The target was 3-deoxy-D-manno-octulosonate 8-phosphate phosphatase from a TACK group archaeon, possibly just one domain of it. The binder was a nanobody, numbered here sequentially along its chain rather than by an antibody scheme.

Target sequence: MPVWAAEGLGGSSLSVVVAFDVDGTLEVGDPKGPIKLEEVKRLKEAGFTVGIVGAKEKVEGLLRGLDFYMEGDPFKEKNLKELMRRYRPKLAIYVADRPSDREAALKAGFCYVKPDDFKLGDL

Starting nanobody: QVQLQESGGGLVQAGGSLRLSCAASGITIRRKFLAWYRQTPGKQRERIAIIVFGGIAAYVDSVKGRFTISRDDAKNTMYLQMNSLIPEDTAVYYCNLAIIRGGELLSFWGRGTQVTVSS

In silico complex, binder last:
């Protein structure tokens, strides 16, 4: 298995946590976002700690393959803080589309990435 | 063939600055995972700075606030700006590019550039 994402900074093994919203973020969301479920799975395969902080209904089939699921609004800030406590990651990123999502992420100690800025890219 | 080529290393006095460059060919750096590593004799290579998706960068504590990783997608080149250098920064510095392809991580390395910081 690749170790790049699981390799810590400074030679220590540290987790990198990536949480995704669903609506406005994933292709299955309503509104539809630009990120395919396969990209989320590829990120986990690369060694990231990956899960959902958002609505559950459209991603139930994906959850078994992920590291975590936590409820979205109105609990986003609370649940992102819980992820920091649980994983103590060196880097934590919330991918979501609204200004309130950015605010929740920053208050929880997460970096924030808009869905259009999340592209893994191949060659 | 994918190639990474570092430049900008050399000898510098403590307190000085250097800017390392890593030019990529055979692959675009856009949207790739980018890193700088360094290695001192007798020690394992350590990852000191990364850029991941969305332009998010992270650093080891020993360089945070002094070093800045960046990229210029138009020039297909990544950089490490190193300020306030100290003798402990003396090492061979390597650039690294990683991609996720079919669920596998593929990693490409430069050959390294020496940085020597004198007191």
């Amino acid at each position: 298995m690749p170790v790049w994402a699981a390799e810590g900074l400074g030679g220590s093994s540290l987790s990198v946590v990536v949480a995704f919203d669903v609506d406005g973020t994933l292709e299955v969301g309503d509104p539809k976002g630009p990120i395919k479920l396969e990209e989320v799975k590829r990120l986990k395969e690369a060694g990231f700690t990956v899960g959902i902080v958002g609505a559950k209904e459209k991603v139930e089939g994906l959850l078994r393959g992920l590291d975590f699921y936590m409820e979205g609004d109105p609990f986003k800030e609370k649940n992102l803080k819980e992820l920091m406590r649980r994983y103590r990651p060196k880097l934590a990123i919330y991918v979501a589309d609204r200004p309130s999502d950015r605010e929740a992420a920053l208050k929880a100690g997460f970096c924030y990435v808009k869905p259009d800025d999340f592209k893994l890219g191949d060659l | 063939q994918v190639q990474l080529q570092e430049s900008g290393g050399g000898l510098v006095q403590a307190g000085g600055s250097l800017r390392l460059s890593c030019a990529a060919s055979g692959i675009t750096i856009r949207r790739k995972f980018l890193a700088w590593y360094r290695q001192t004799p007798g020690k394992q290579r350590e990852r000191i700075a990364i850029i991941v998706f969305g332009g998010i960068a992270a650093y080891v504590d020993s360089v945070k606030g002094r070093f800045t990783i960046s990229r210029d997608d138009a020039k297909n080149t990544m950089y490490l700006q190193m300020n306030s250098l100290i003798p402990e920064d003396t090492a061979v510095y390597y650039c690294n590019l990683a991609i996720i392809r079919g669920g596998e991580l593929l990693s490409f390395w430069g050959r390294g550039t020496q940085v020597t910081v004198s007191s």

The site centred on hydrophobic strand residues of the target, including V18, L91, I93 and V113. Around them lay an N-terminal loop carrying W4, a helix bearing R42, L43 and A46, and the C-terminal tail from F118 to L123.

Every structure and outcome here was computed, and no affinity was measured. Each round edited the working design, the best so far, and was compared with it.

## Round 1: F53V/I100E

The F53V/I100E variant was predicted to lose a great deal of affinity. The binder's F53, in CDR2, had nestled among the target's V18, L43, I93, F118 and L120. In CDR3, I100 had rested against target A46, with its backbone hydrogen-bonded to R42.

The variant had no reliable placement on the target. Shrinking a hydrophobic anchor and introducing a charge could each have been costly.

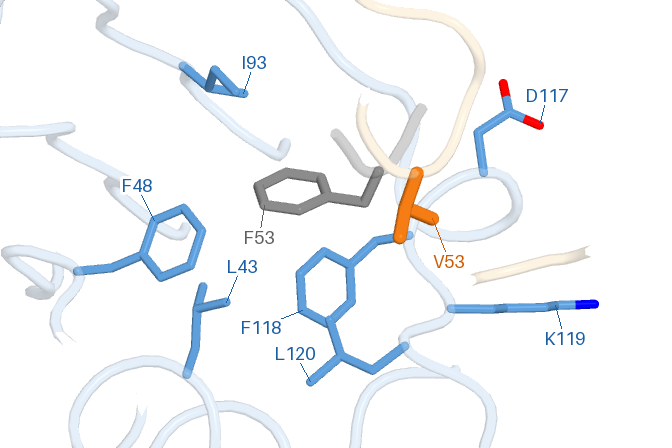
F53V laid onto the earlier pose near target L43, I93 and F118, with the old side chain gray, the new one orange and target residues blue. Each close-up shows one of several predicted models, with close polar atoms joined by dashes; a bond that most other predictions lack is treated as absent in the text.

## Round 2: F53Y/L105F

Introduced together, F53Y/L105F were a large setback for predicted binding. Tyrosine added a hydroxyl to the ring in that greasy pocket, while phenylalanine enlarged a CDR3 residue that had touched target P2 and W4. No dependable pose emerged, so neither a poorly accommodated hydroxyl nor crowding could be confirmed.

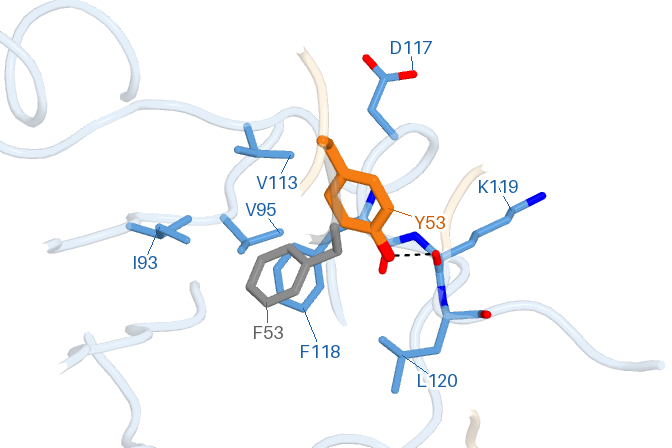
F53Y near target I93, V113 and F118.

## Round 3: F53V

On its own, F53V behaved as a weaker binder in the model, again without a trustworthy pose. Valine is hydrophobic but short, and probably could not span the pocket from target V18 to F118 as the ring had. The loss was smaller than in round 1, suggesting that I100E had added a cost there.

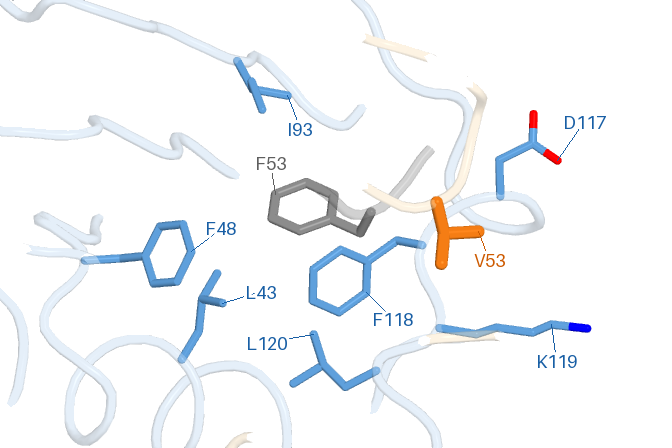
F53V laid onto the earlier pose near target L43, F48, I93 and F118.

## Round 4: F53L/Y59F

The F53L/Y59F variant was expected to bind less avidly than the working design. Leucine offered the pocket more bulk than valine, but no flat aromatic face. The other CDR2 edit removed a hydroxyl from Y59, which had only grazed target L9 and K90. The complex was too uncertain to read, though a poorer fit at binder position 53 seemed the likelier cause.

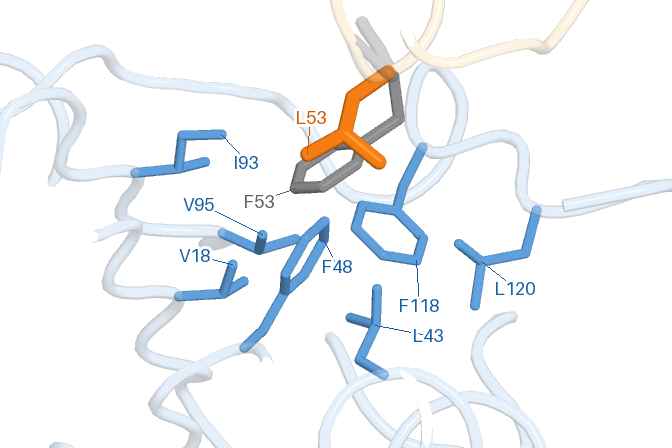
F53L near target V18, L43, I93 and F118.

## Round 5: R31D/I56N

With R31D/I56N, predicted binding improved, and this became the working design. In CDR1, R31 had placed a positive charge beside the target's positive K119. Aspartate kept the contact and presumably relieved the repulsion. In CDR2, N56 retained the isoleucine's contacts with target L91, I93 and C111 but lost V113.

The pose also shifted. Binder D61 formed a salt bridge with target K90, A58 met the same lysine, and V60 reached L14. Meanwhile, binder Y37 lost its hydrogen bond to E7, and F33 left W4. The charge reversal was the easier explanation, but neither edit was tested alone.

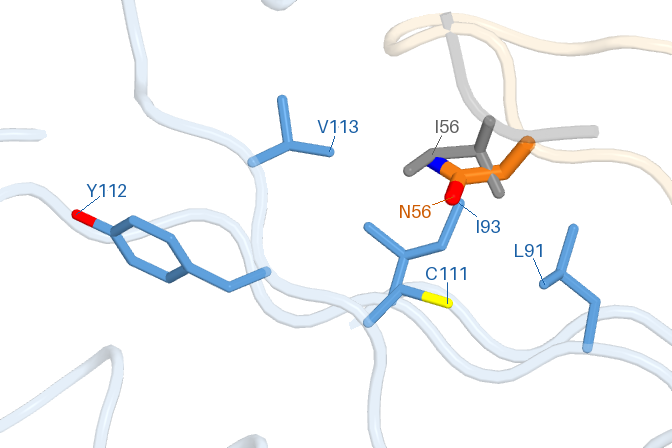
I56N near target L91, I93, C111 and V113.

## Round 6: D31G/I99F

D31G/I99F amounted to a neutral change in predicted binding and was not kept. Glycine gave up the contact with target K119. In CDR3, I99 had lain against target G121 and L123, whereas phenylalanine touched only L123.

The binder shifted, bringing its F33 to target A46, I50 to F48 and V60 to S13, while N56 left I93. These gains may have balanced the losses.

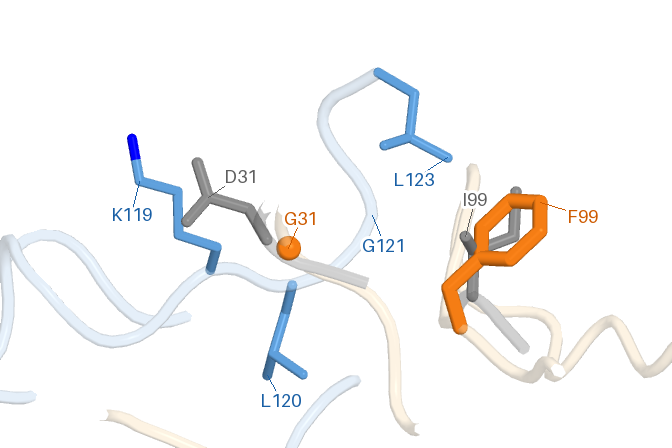
D31G/I99F beside target K119, L120, G121 and L123.

## Round 7: V52S/G103A

The V52S/G103A variant was predicted to shed much of its affinity. V52 in CDR2 had leaned on target F48, a ring that suits a nonpolar neighbour better than serine. G103 in CDR3 had only brushed target R42, but replacing glycine can restrict a loop's shape. With no credible pose and two edits at once, the cause stayed open.

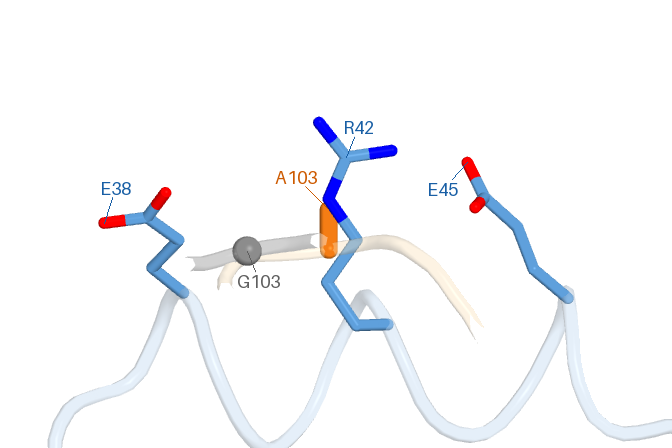
G103A laid onto the earlier pose near target E38, R42 and E45.

## Round 8: D31G

Introduced alone, D31G was probably a setback for predicted binding. The binder's glycine made a backbone-to-backbone hydrogen bond with target G121, but the side-chain contact with K119 was gone. That hinted at some value in an acid beside the lysine, although round 6 had absorbed the same edit without a clear cost.

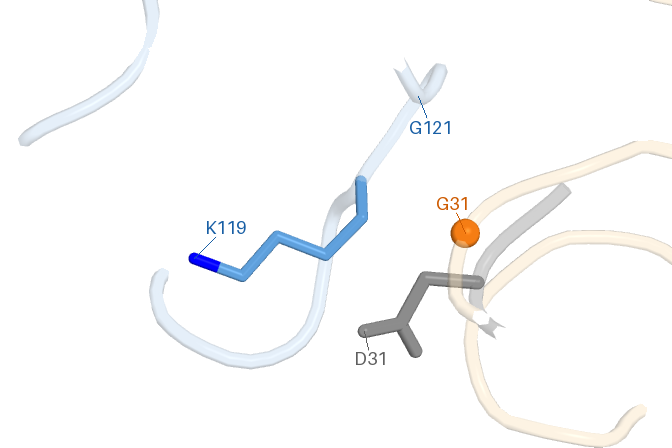
D31G near target K119 and G121.

## Round 9: I99F

Variant I99F was modelled as equivalent to the working design, which stayed in place. Isoleucine had touched target G121 and L123, and this time the ring kept only G121. The tail apparently accepted either hydrophobic residue without rewarding extra size.

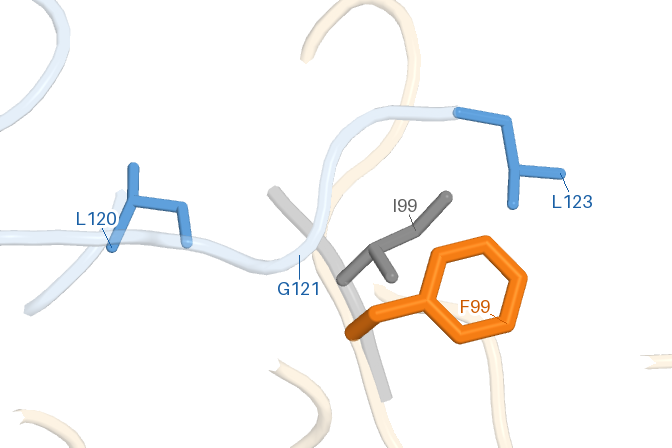
I99F beside target L120, G121 and L123.

## Round 10: G54L/G103L

The G54L/G103L variant was expected to bind far less avidly. Binder G54, next to F53, had skimmed target V113 and D117, while G103 had lain at the fringe of R42. The variant could not be placed with any certainty. Leucine might have crowded the target or distorted either loop. Both variants that replaced G103 fared badly, but each carried another edit.

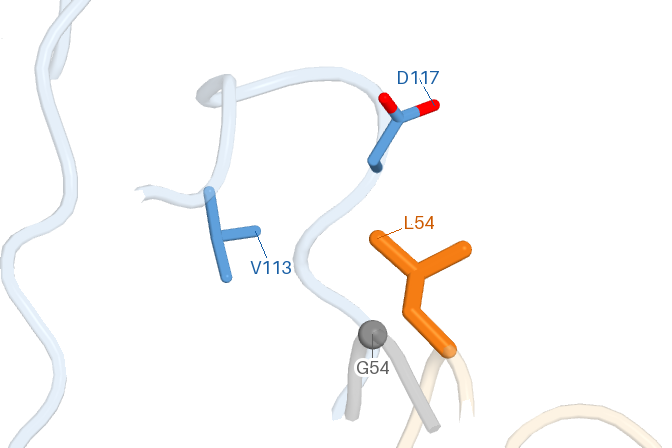
G54L near target V113 and D117.

## Round 11: I50L/F53Y

With I50L/F53Y, computed binding deteriorated sharply. L50 in CDR2 kept the isoleucine's contact with target L14. Y53 held on to target V113 and F118 but left V18 and I93, instead touching K119 and hydrogen-bonding to its backbone. Binder N56 also lost I93.

The hydroxyl seemed to have found a polar partner at the price of drawing the ring out of the pocket, though I50L may have contributed to the loss.

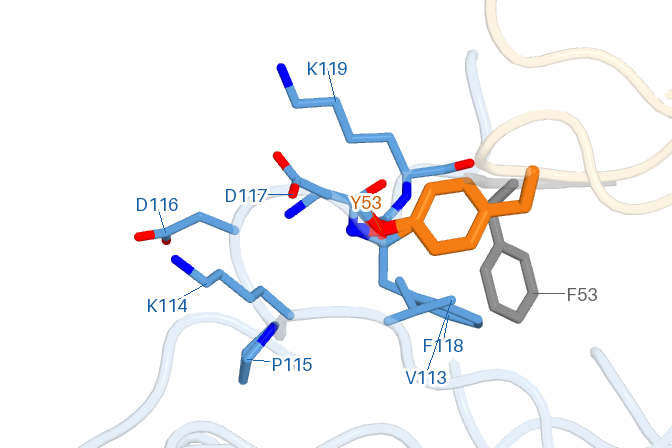
F53Y near target V113, D117, F118 and K119.

## Round 12: A57T/S107T

A57T/S107T was a predicted upgrade and was carried forward. Position 57 in CDR2 was only marginally in touch with target L91 before and after, and position 107 in CDR3 had no lasting contact either way. Elsewhere, binder L105 gained target E45 and N56 lost I93. The contacts did not explain the improvement.

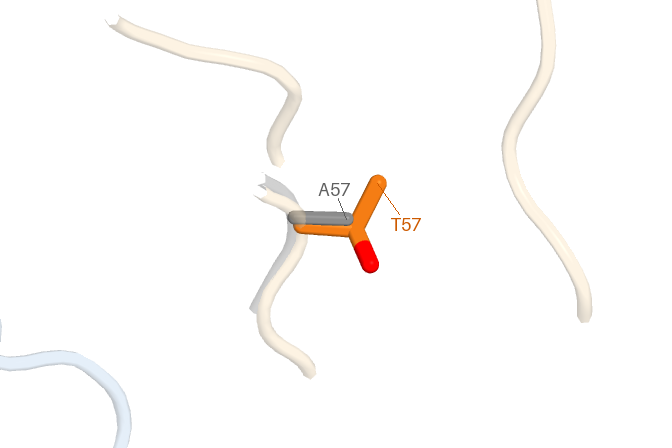
A57T, with no target residue close enough to be drawn.

## Round 13: I100F

The I100F variant was predicted to suffer a large loss of affinity. Binder I100 had fitted among target E39, R42, L43 and L120, with a backbone-to-backbone hydrogen bond to L120. Phenylalanine kept touching R42 and L120 and reached A46 and L123, but lost E39, L43 and the hydrogen bond.

As the pose moved, binder I27 left target L123, K32 left G121, and R47 lost a hydrogen bond to the A46 backbone. The ring was probably too bulky for the space between helix and tail.

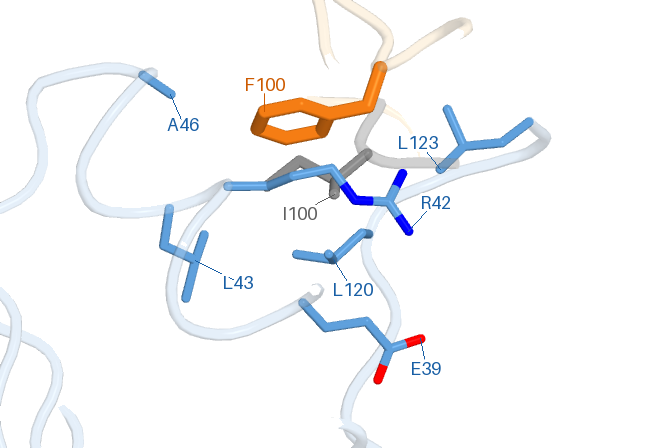
I100F among target R42, L43, A46 and L120.

## Round 14: F53Y/N56F

F53Y/N56F was a major setback for modelled binding. Y53 again sat against target V113, F118 and K119, abandoning V18, L43, F48 and I93. F56 kept the asparagine's contacts with target L91 and C111 and added V113, while binder K32 and I99 both lost G121. The repeated displacement pointed to the tyrosine, although it was never tested alone.

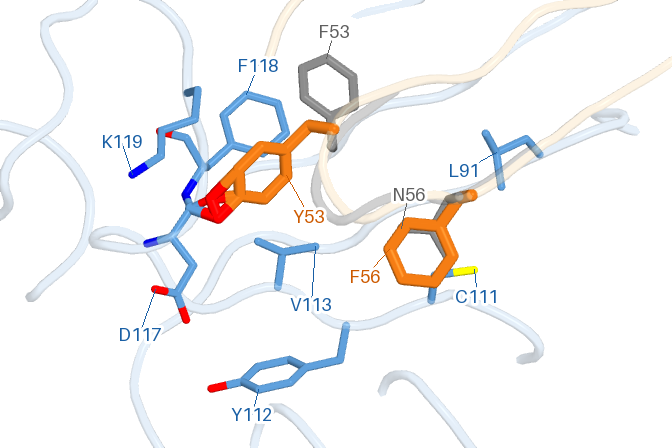
F53Y/N56F near target L91, C111, V113, F118 and K119.

## Round 15: L105N

Variant L105N behaved as an improved binder in the prediction and became the working design. Leucine had lain against target E45 and A46, whereas asparagine only brushed V3 and A46. Binder N56 regained target I93, I100 reached A46 and L106 met L123. In exchange, I27 lost L123, K32 lost G121 and F33 lost L43.

A smaller polar residue at this edge may have let its neighbours settle better, since the asparagine itself made little contact.

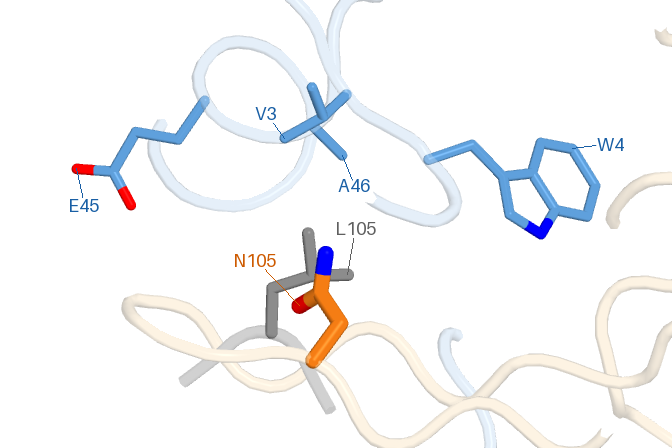
L105N near target V3, W4, E45 and A46.

## The final design

The best design carried R31D/I56N/A57T/L105N/S107T. It was predicted to bind far better than the start, with a confidently modelled interface.

Final nanobody: QVQLQESGGGLVQAGGSLRLSCAASGITIRDKFLAWYRQTPGKQRERIAIIVFGGNTAYVDSVKGRFTISRDDAKNTMYLQMNSLIPEDTAVYYCNLAIIRGGENLTFWGRGTQVTVSS

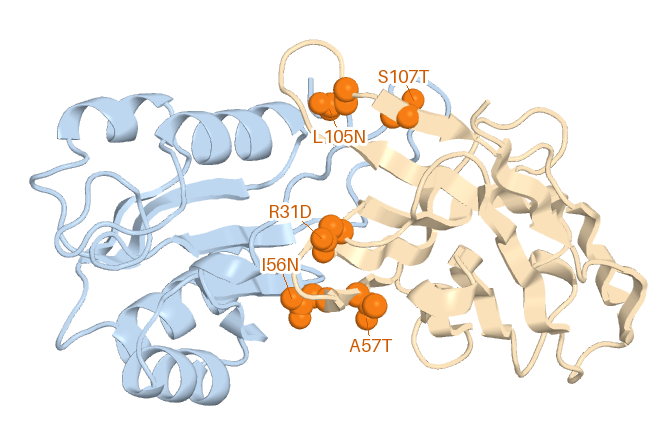
The final complex, with the target pale blue, the binder pale orange and side chains that differ from the start as orange spheres.

## What this target wants

The predictions favored a hydrophobic core with phenylalanine at binder position 53, seated among target V18, L43, I93, V113 and F118. Every variant with valine, leucine or tyrosine there fared worse. Isoleucine suited position 100, where it lay between helix and tail and hydrogen-bonded through its backbone to target L120. In the final model, binder F33, I50, V52 and A98 surrounded target W4, and N96 hydrogen-bonded to it.

At the rim, the predictions favored designs with acids facing lysines: binder D31 and D61 ended in salt bridges with target K119 and K90. Asparagine was preferred to leucine at binder position 105 and was accommodated at 56, while 99 accepted isoleucine or phenylalanine.

The computed results argued against shrinking F53 or putting a ring at position 100. More tentatively, since these changes were never isolated, they discouraged a hydroxyl at 53, a charge at 100, a positive residue at 31, a polar one at 52, and replacing the glycines at 54 and 103.